The target is a YopX domain-containing protein from Pseudobutyrivibrio, possibly just one domain of it: MKELLSGRLTTYKGIEYYYWKDNDDNIDIYTWDKNKVDKTFTQISDEDETMYEKRVQLSEIGDIYEFNKLFTYKGSDININTTKQGQYFIFTYDSEIATKLGLKGEPIDRPGVMWYHAIIDKDDKDLEYVGEDRRKISL

The starting design is a 73-residue minibinder: SEQEKEEEEAIEKVKEVLGQDVKIIALVPFKSREGEKIAVVFENKDGDIIAIVVGEYSDKLEKEFVELIMKHP

A model of the two together, with the target as the first chain:
């Protein structure tokens, strides 16, 4: 997972990073981009990728945003996530969109709630990036 | 706390899925009428793509699950 399609962002020393906070209000910034880091970042590596993270103070970061990268698939809005295997997992709750797209459905969350999904390649010609939505959030 | 207990239960659900002979596909935050939740998506032995809800969304859970999935063979 070298890039998030949704999550939280902040800035540290003018550079944008992913963000999370633990239960003790400690803040870490993180990225998979080696060009954004120096030796003060801690590396978390496996065979295929490295994630870099750093514990920071609230006073050192900018505003925090929740972001979503927005896509259409065959002309319909869809929800999308990166898979571990380098593909996209797409889904919708809308049965009309699901029928149009040929998506398989299953129950999710609670009785009577369906979602419809598929796995597609990142270079699928029917997939179109349409923008990014950002919303400033409070801590 | 209740939040910490719920987070630990969610982590245990993911570890239980990771302990099965399955292929982990994705960790999917999603919005429910009851709030924001997280599902694990996996491929089972029969080749079916299945999702299960593992817990309520939190920043900590997303980070923990990203790290767990990154390290999973």
């Amino acid at each position: 997972m070298k890039e998030l399609l949704s999550g939280r962002l902040t800035t540290y020393k003018g550079i944008e990073y992913y963000y999370w906070k633990d239960n003790d209000d400690n803040i870490d910034i993180y990225t998979w981009d080696k060009n954004k880091v120096d030796k003060t970042f801690t590396q978390i590596s496996d065979e295929d990728e490295t994630m870099y993270e750093k514990r920071v103070q609230l006073s050192e970061i900018g505003d925090i945003y929740e972001f979503n990268k927005l896509f259409t698939y065959k002309g319909s809005d869809i929800n999308i996530n990166t898979t571990k295997q380098g593909q996209y997992f797409i889904f919708t709750y809308d049965s009309e969109i699901a029928t149009k797209l040929g998506l398989k459905g299953e129950p999710i969350d609670r009785p009577g709630v369906m979602w419809y999904h598929a796995i597609i390649d990142k270079d699928d010609k029917d997939l179109e990036y349409v923008g990014e939505d950002r919303r400033k959030i409070s801590l | 706390s209740e939040q910490e207990k719920e987070e630990e239960e969610a982590i245990e659900k993911v570890k239980e899925v990771l302990g099965q002979d399955v292929k982990i596909i994705a960790l999917v935050p999603f919005k429910s009428r009851e709030g924001e939740k997280i599902a694990v998506v996996f491929e089972n032995k029969d080749g079916d793509i299945i999702a299960i809800v593992v817990g309520e969304y939190s920043d900590k859970l997303e980070k923990e699950f990203v790290e767990l999935i990154m390290k999973h063979p």

The site is mostly β-strand. The binder's sheet covers target Phe89, Phe91, Trp115 and Ile119, with backbone hydrogen bonds to Lys84 and Gln85. One binder loop meets target Asp109 and Arg110, while helix 2 lies across target Trp20 and Met51, between charged residues. All structures and effects here come from computation, not experiment.

## Mutant 1

Ile24→Ser, Ile25→Lys and Arg33→Asp come first. Ile24 bonds through its backbone to target Gln85, Ile25 pairs with Lys84 and touches Thr83 and Ile119, and Arg33 sits near the like-charged Arg110. Following these mutations, predicted binding is greatly reduced. No reliable pose emerges, perhaps because the edge strand loses two hydrophobic side chains.

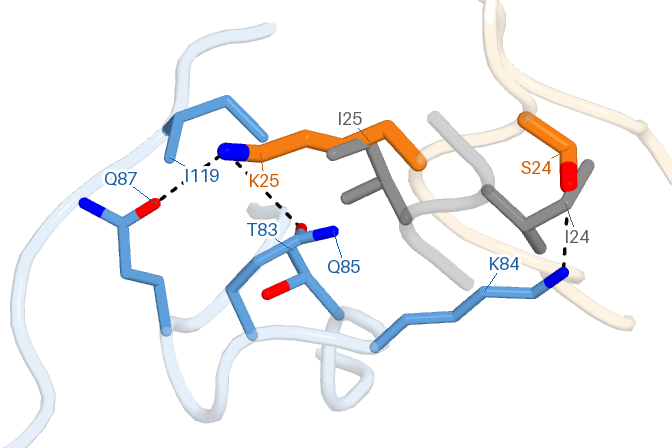
Ile24→Ser and Ile25→Lys near target Thr83, Lys84, Gln85 and Ile119, with old side chains gray, new ones orange and target residues blue. Each close-up shows one of several predicted models, with close polar atoms joined by dashes; a bond that most other predictions lack is treated as absent in the text.

## Mutant 2

Ser32→Arg replaces a hydrogen-bond partner of target Asp109, and Lys63→Tyr a residue that touches Trp20 and Met51 and pairs with Glu53. Against the current lead, the mutant is at a large predicted disadvantage. Its placement is uncertain; losing the salt bridge may contribute.

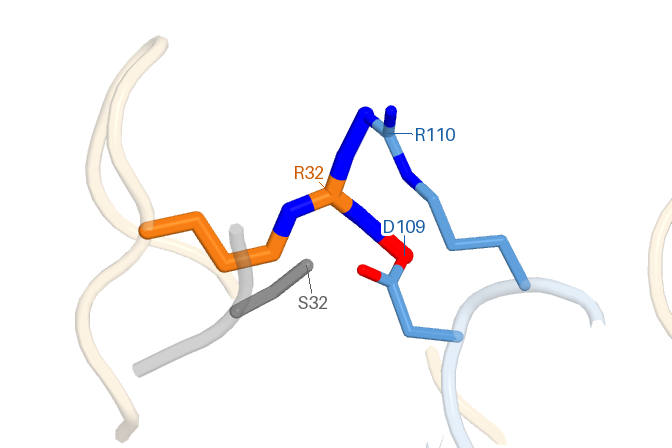
Ser32→Arg beside target Asp109 and Arg110.

## Mutant 3

Arg33→Trp, Lys60→Met and Ile69→Gln alter residues that respectively neighbor target Arg110, graze Trp20, Lys21 and Asn23, and hold Lys84 by packing and a backbone bond. Affinity will probably fall sharply. Without a credible pose, the cause stays open.

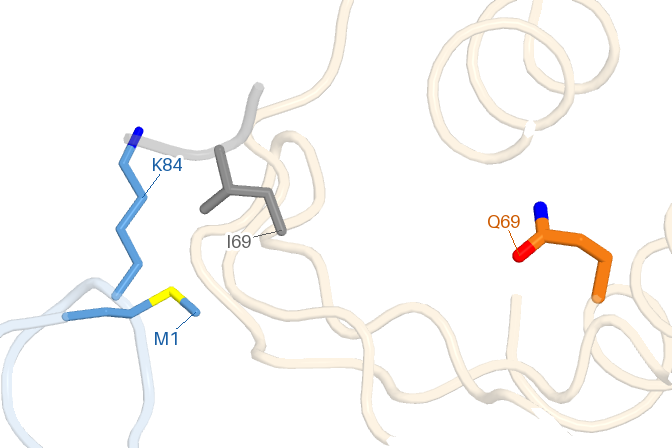
Ile69→Gln, overlaid on the earlier pose, with target Met1 and Lys84.

## Mutant 4

Glu43→Leu and Glu56→Lys change two strand residues without stable target contacts. Predicted binding is enhanced, and this becomes the current lead. Leu43 reaches target Phe89 and Ile119, while Lys56 stays free. Trading a carboxylate for leucine beside a hydrophobic patch is plausibly helpful, though neither mutation is tested alone.

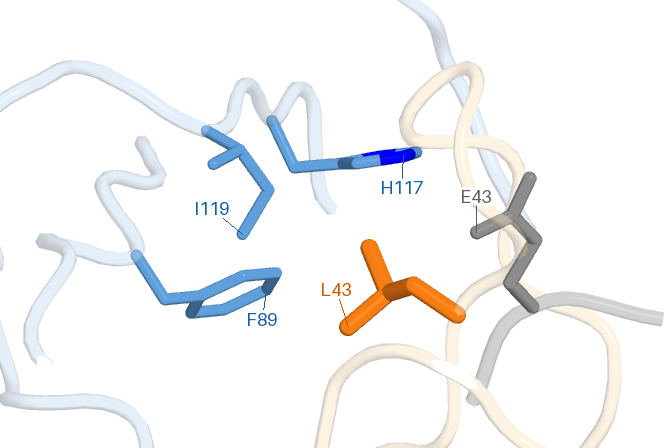
Glu43→Leu with target Phe89, His117 and Ile119.

## Mutant 5

Ile52→Asn, Asp59→Phe and Ile69→Ala replace residues that respectively touch target Ile108, pair with Arg8 while touching Lys21, and hold Lys84. The predicted advantage goes heavily to the current lead. The mutant finds no convincing pose, possibly from giving up packing and a salt bridge together.

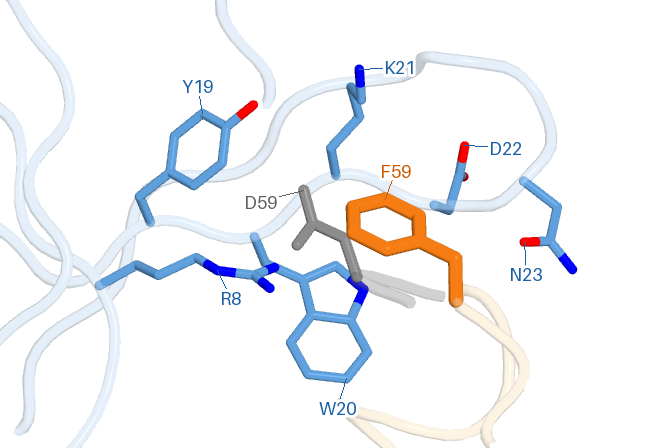
Asp59→Phe among target Arg8, Trp20 and Lys21.

## Mutant 6

Here we have Lys23→Ser, Gly47→Lys and Glu67→Leu. Lys23 and Gly47 make backbone bonds to target Gln85 and His117 respectively, and Glu67 lies near the like-charged Glu53. Affinity is expected to drop steeply. No dependable pose is available to explain why.

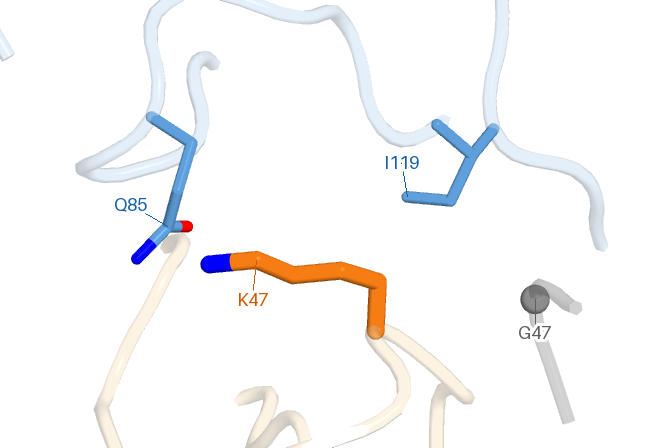
Gly47→Lys, overlaid on the earlier pose, with target Gln85 and Ile119.

## Mutant 7

Lys23→Ser and Gly47→Lys return with His72→Phe, so all three sites have backbone bonds, His72's being to target Lys84. Modelled binding is much reduced. The binder shifts, none of the new residues keeps a stable contact, and Leu43 leaves target Phe89. Disturbing several anchors at once may be too much.

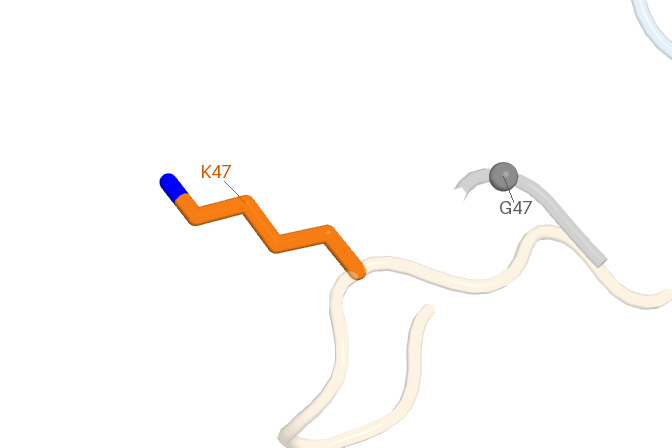
Gly47→Lys, with the old binder overlaid on the new pose and no target residue close enough to draw.

## Mutant 8

Gly47→Lys and Glu67→Leu are paired alone, at the bond to target His117 and beside Glu53. The prediction strongly favors the current lead. The pose is unresolved, so removing an apparent repulsion is not sufficient here.

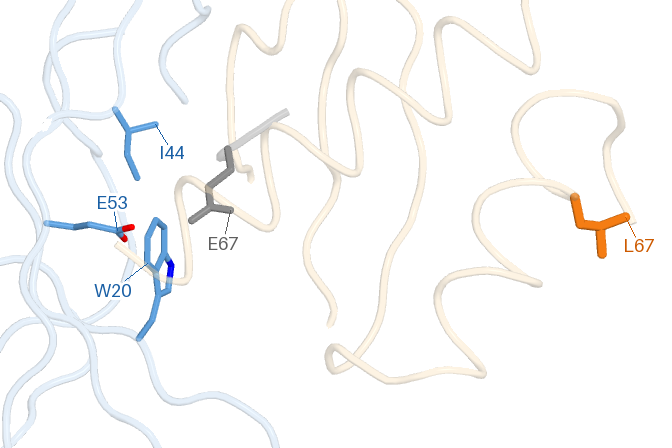
Glu67→Leu, overlaid on the earlier pose, with target Trp20, Ile44 and Glu53.

## Mutant 9

Lys15→Glu, at a helix 1 position without steady contacts, accompanies Gly47→Lys at the bond to target His117. Affinity will probably decrease greatly. With no trustworthy pose, the two effects cannot be separated.

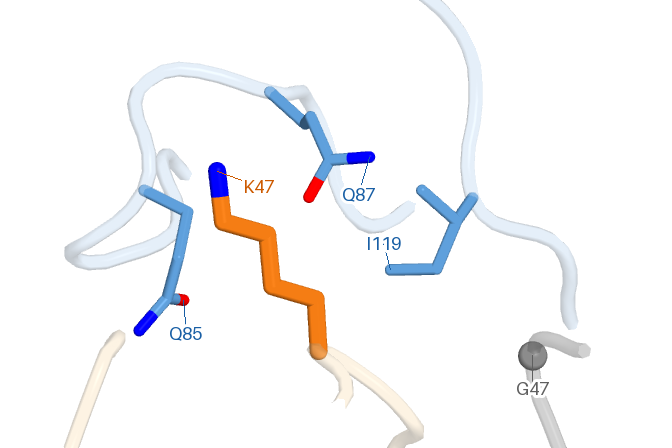
Gly47→Lys, overlaid on the earlier pose, with target Gln85, Gln87 and Ile119.

## Mutant 10

Ile11→Leu changes another noncontacting helix 1 residue, alongside Glu67→Leu near target Glu53. Predicted binding is again far weaker. No pose is well defined, and the contacts offer no explanation.

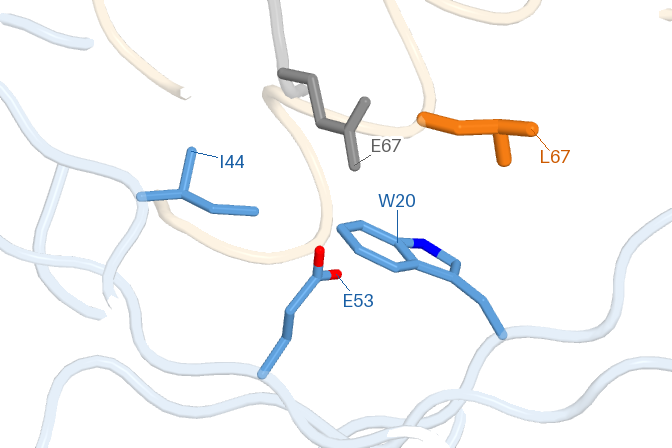
Glu67→Leu, overlaid on the earlier pose, near target Trp20, Ile44 and Glu53.

## Mutant 11

Gln20→Lys, at a noncontacting loop position, joins Lys23→Ser and Gly47→Lys, at the bonds to target Gln85 and His117. The predicted advantage goes to the mutant, which becomes the current lead. Ser23 keeps its backbone bond, which needs no particular side chain. Lys47 exchanges its bond for packing on target Ile119, Lys20 stays free, and Leu43 loses touch with Phe89. Mutant 7 shares two of these mutations, so their effect apparently depends on context.

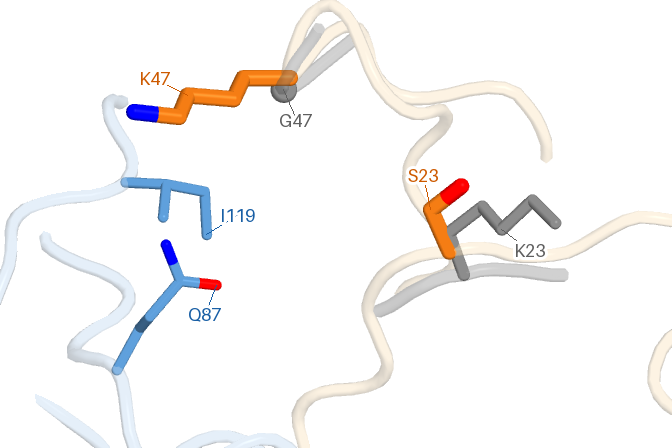
Gly47→Lys and Lys23→Ser with target Gln87 and Ile119.

## Mutant 12

Ser32→Gln, Lys47→Pro and Glu67→Asp affect the hydrogen bond to target Asp109, the packing on Ile119 and the acid near Glu53. Affinity is expected to fall a long way. The docking is uncertain; proline may constrain the loop, and aspartate suits helices poorly.

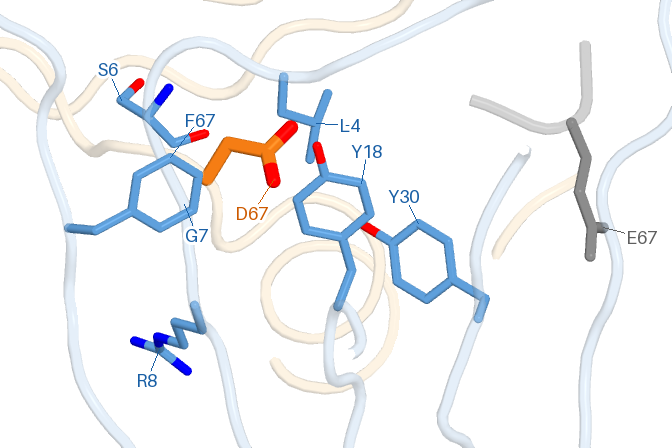
Glu67→Asp, overlaid on the earlier pose, with target Arg8, Tyr18 and Tyr30.

## Mutant 13

Arg33→Gly, Lys63→Glu and Pro73→Leu come together. Arg33 rests against target Arg110, Pro73 is free, and Lys63 touches Trp20 and bridges Asp28 and Glu53, near Arg55. Computed binding is severely reduced. No reliable pose remains, and placing a carboxylate between two target acids is a likely contributor.

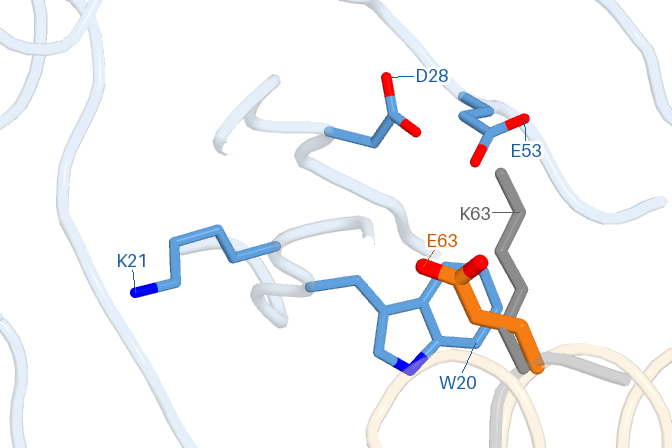
Lys63→Glu, overlaid on the earlier pose, with target Trp20, Asp28 and Glu53.

## Mutant 14

Ala26→Leu and Val41→Ile enlarge two residues on target Phe89, while Glu36→Arg reverses a charge near Glu66. The current lead wins the predicted comparison by a wide margin. Leu26 adds target Thr83 and Ile41 adds Trp115, but binder Ile49 leaves Phe89 and Arg36 approaches target Arg8. Crowding and charge repulsion may outweigh the added contacts.

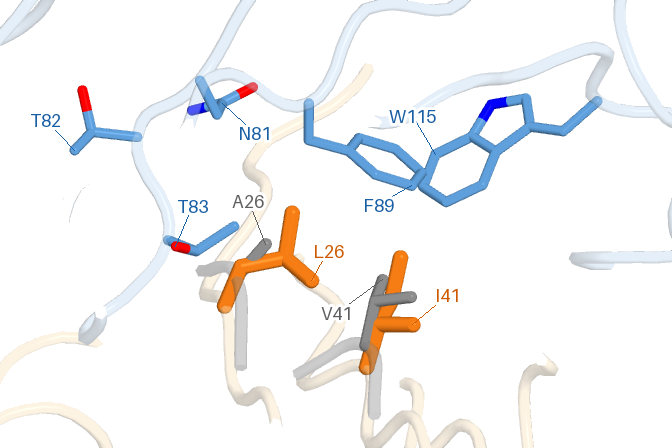
Ala26→Leu and Val41→Ile with target Thr83, Phe89 and Trp115.

## Mutant 15

Ile24→Thr, Arg33→His and Lys63→Leu replace residues that respectively touch target Thr83 and Ile119, touch Arg110, and lie on Trp20 bridging Asp28 and Glu53. Affinity will probably decline sharply. The pose shifts: His33 hydrogen-bonds to target Asp109, but binder Lys37 loses its salt bridge there, Thr24 misses Ile119, and Leu63 has no steady partner. The losses presumably dominate.

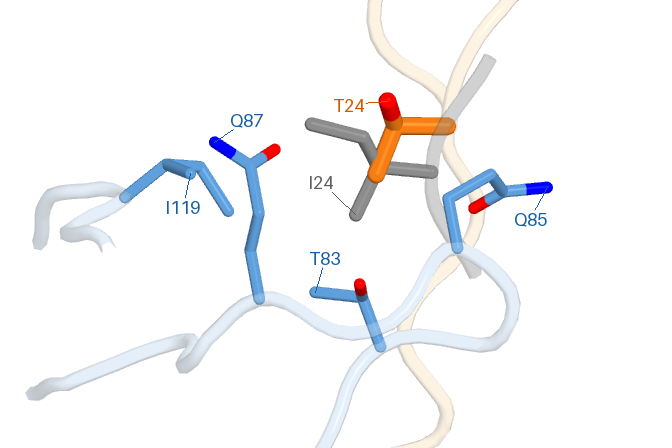
Ile24→Thr with target Thr83, Gln85 and Ile119.

## Mutant 16

Val41→Ile, Ile49→Gln and Lys63→Trp change two residues on target Phe89, with Ile49 also touching Glu106 and His117, plus the lysine bridging Asp28 and Glu53. Predicted binding is greatly reduced, with no convincing pose. Every Lys63 replacement fares badly, suggesting its charge matters, although each comes with other mutations.

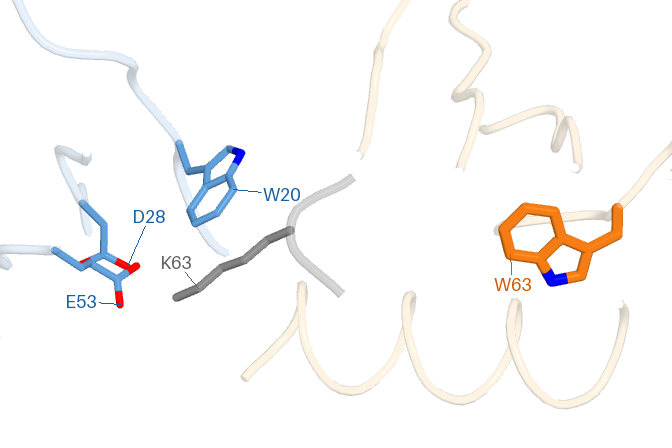
Lys63→Trp, overlaid on the earlier pose, with target Trp20, Asp28 and Glu53.

## Mutant 17

Gly19→Lys, at a noncontacting position, accompanies Glu67→Leu beside target Glu53. The predicted comparison is about a tie, and the current lead stays. Lys19 remains free and Leu67 reaches target Ile44, so leucine appears tolerated in this background.

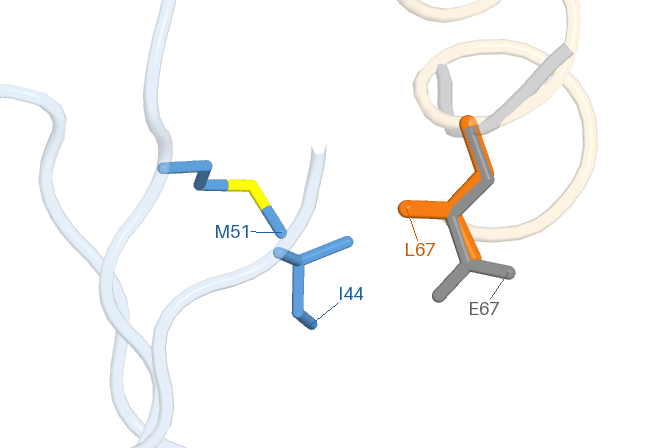
Glu67→Leu near target Ile44 and Met51.

## Mutant 18

Glu6→Lys changes a noncontacting residue, Lys47→Ser one resting on target Ile119, and Glu67→Leu the acid near Glu53. Affinity will probably increase, and the mutant becomes the current lead. Lys6 stays free, Ser47 still touches Ile119, and Leu67 packs against both Ile44 and Met51. That fuller hydrophobic fit may help, but leucine's mixed history argues against giving it sole credit.

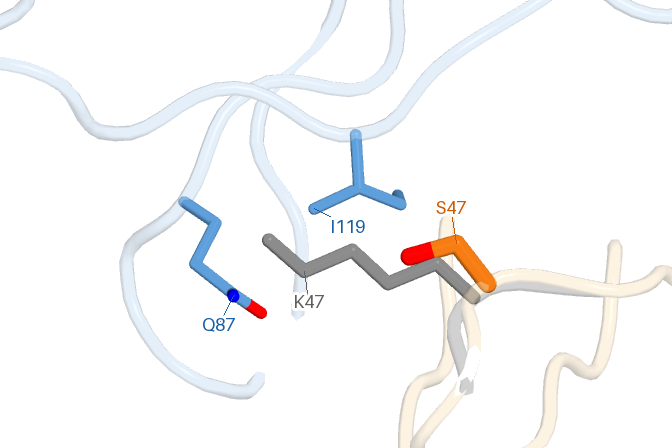
Lys47→Ser with target Gln87 and Ile119.

## What the target wants

Mutant 18 is the best overall and is predicted to bind far better than the start. It carries Glu6→Lys, Gln20→Lys, Lys23→Ser, Glu43→Leu, Gly47→Ser, Glu56→Lys and Glu67→Leu: SEQEKKEEEAIEKVKEVLGKDVSIIALVPFKSREGEKIAVVFLNKDSDIIAIVVGKYSDKLEKEFVLLIMKHP

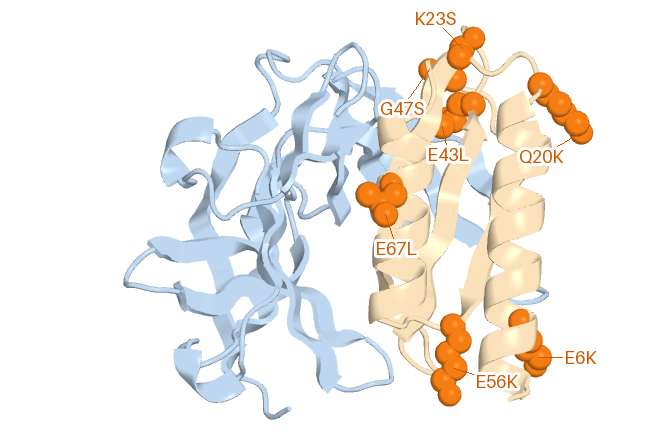
The final complex, with the target pale blue, the binder pale orange and side chains that differ from the start as orange spheres.

The predictions favor a hydrophobic binder sheet, with Ile24, Ala26, Val28, Val41 and Leu43 covering the target patch around Phe89 and Ile119, and backbone bonds to Lys84 and Gln85 intact. On helix 2, they favor Leu67 and Met70 against target Ile44 and Met51, and Ile69 against Lys84. Around these patches, they favor complementary polar groups: binder Asp59 for target Arg8, Lys63 for Asp28 and Glu53, and Ser32 and Lys37 for Asp109.

They disfavor mutants that make the sheet's isoleucines polar, enlarge its small residues over target Phe89, or remove those salt bridges. Since every mutant combines changes, these preferences are inferences, and positions 47 and 67 suggest that one substitution can fare very differently depending on its companions.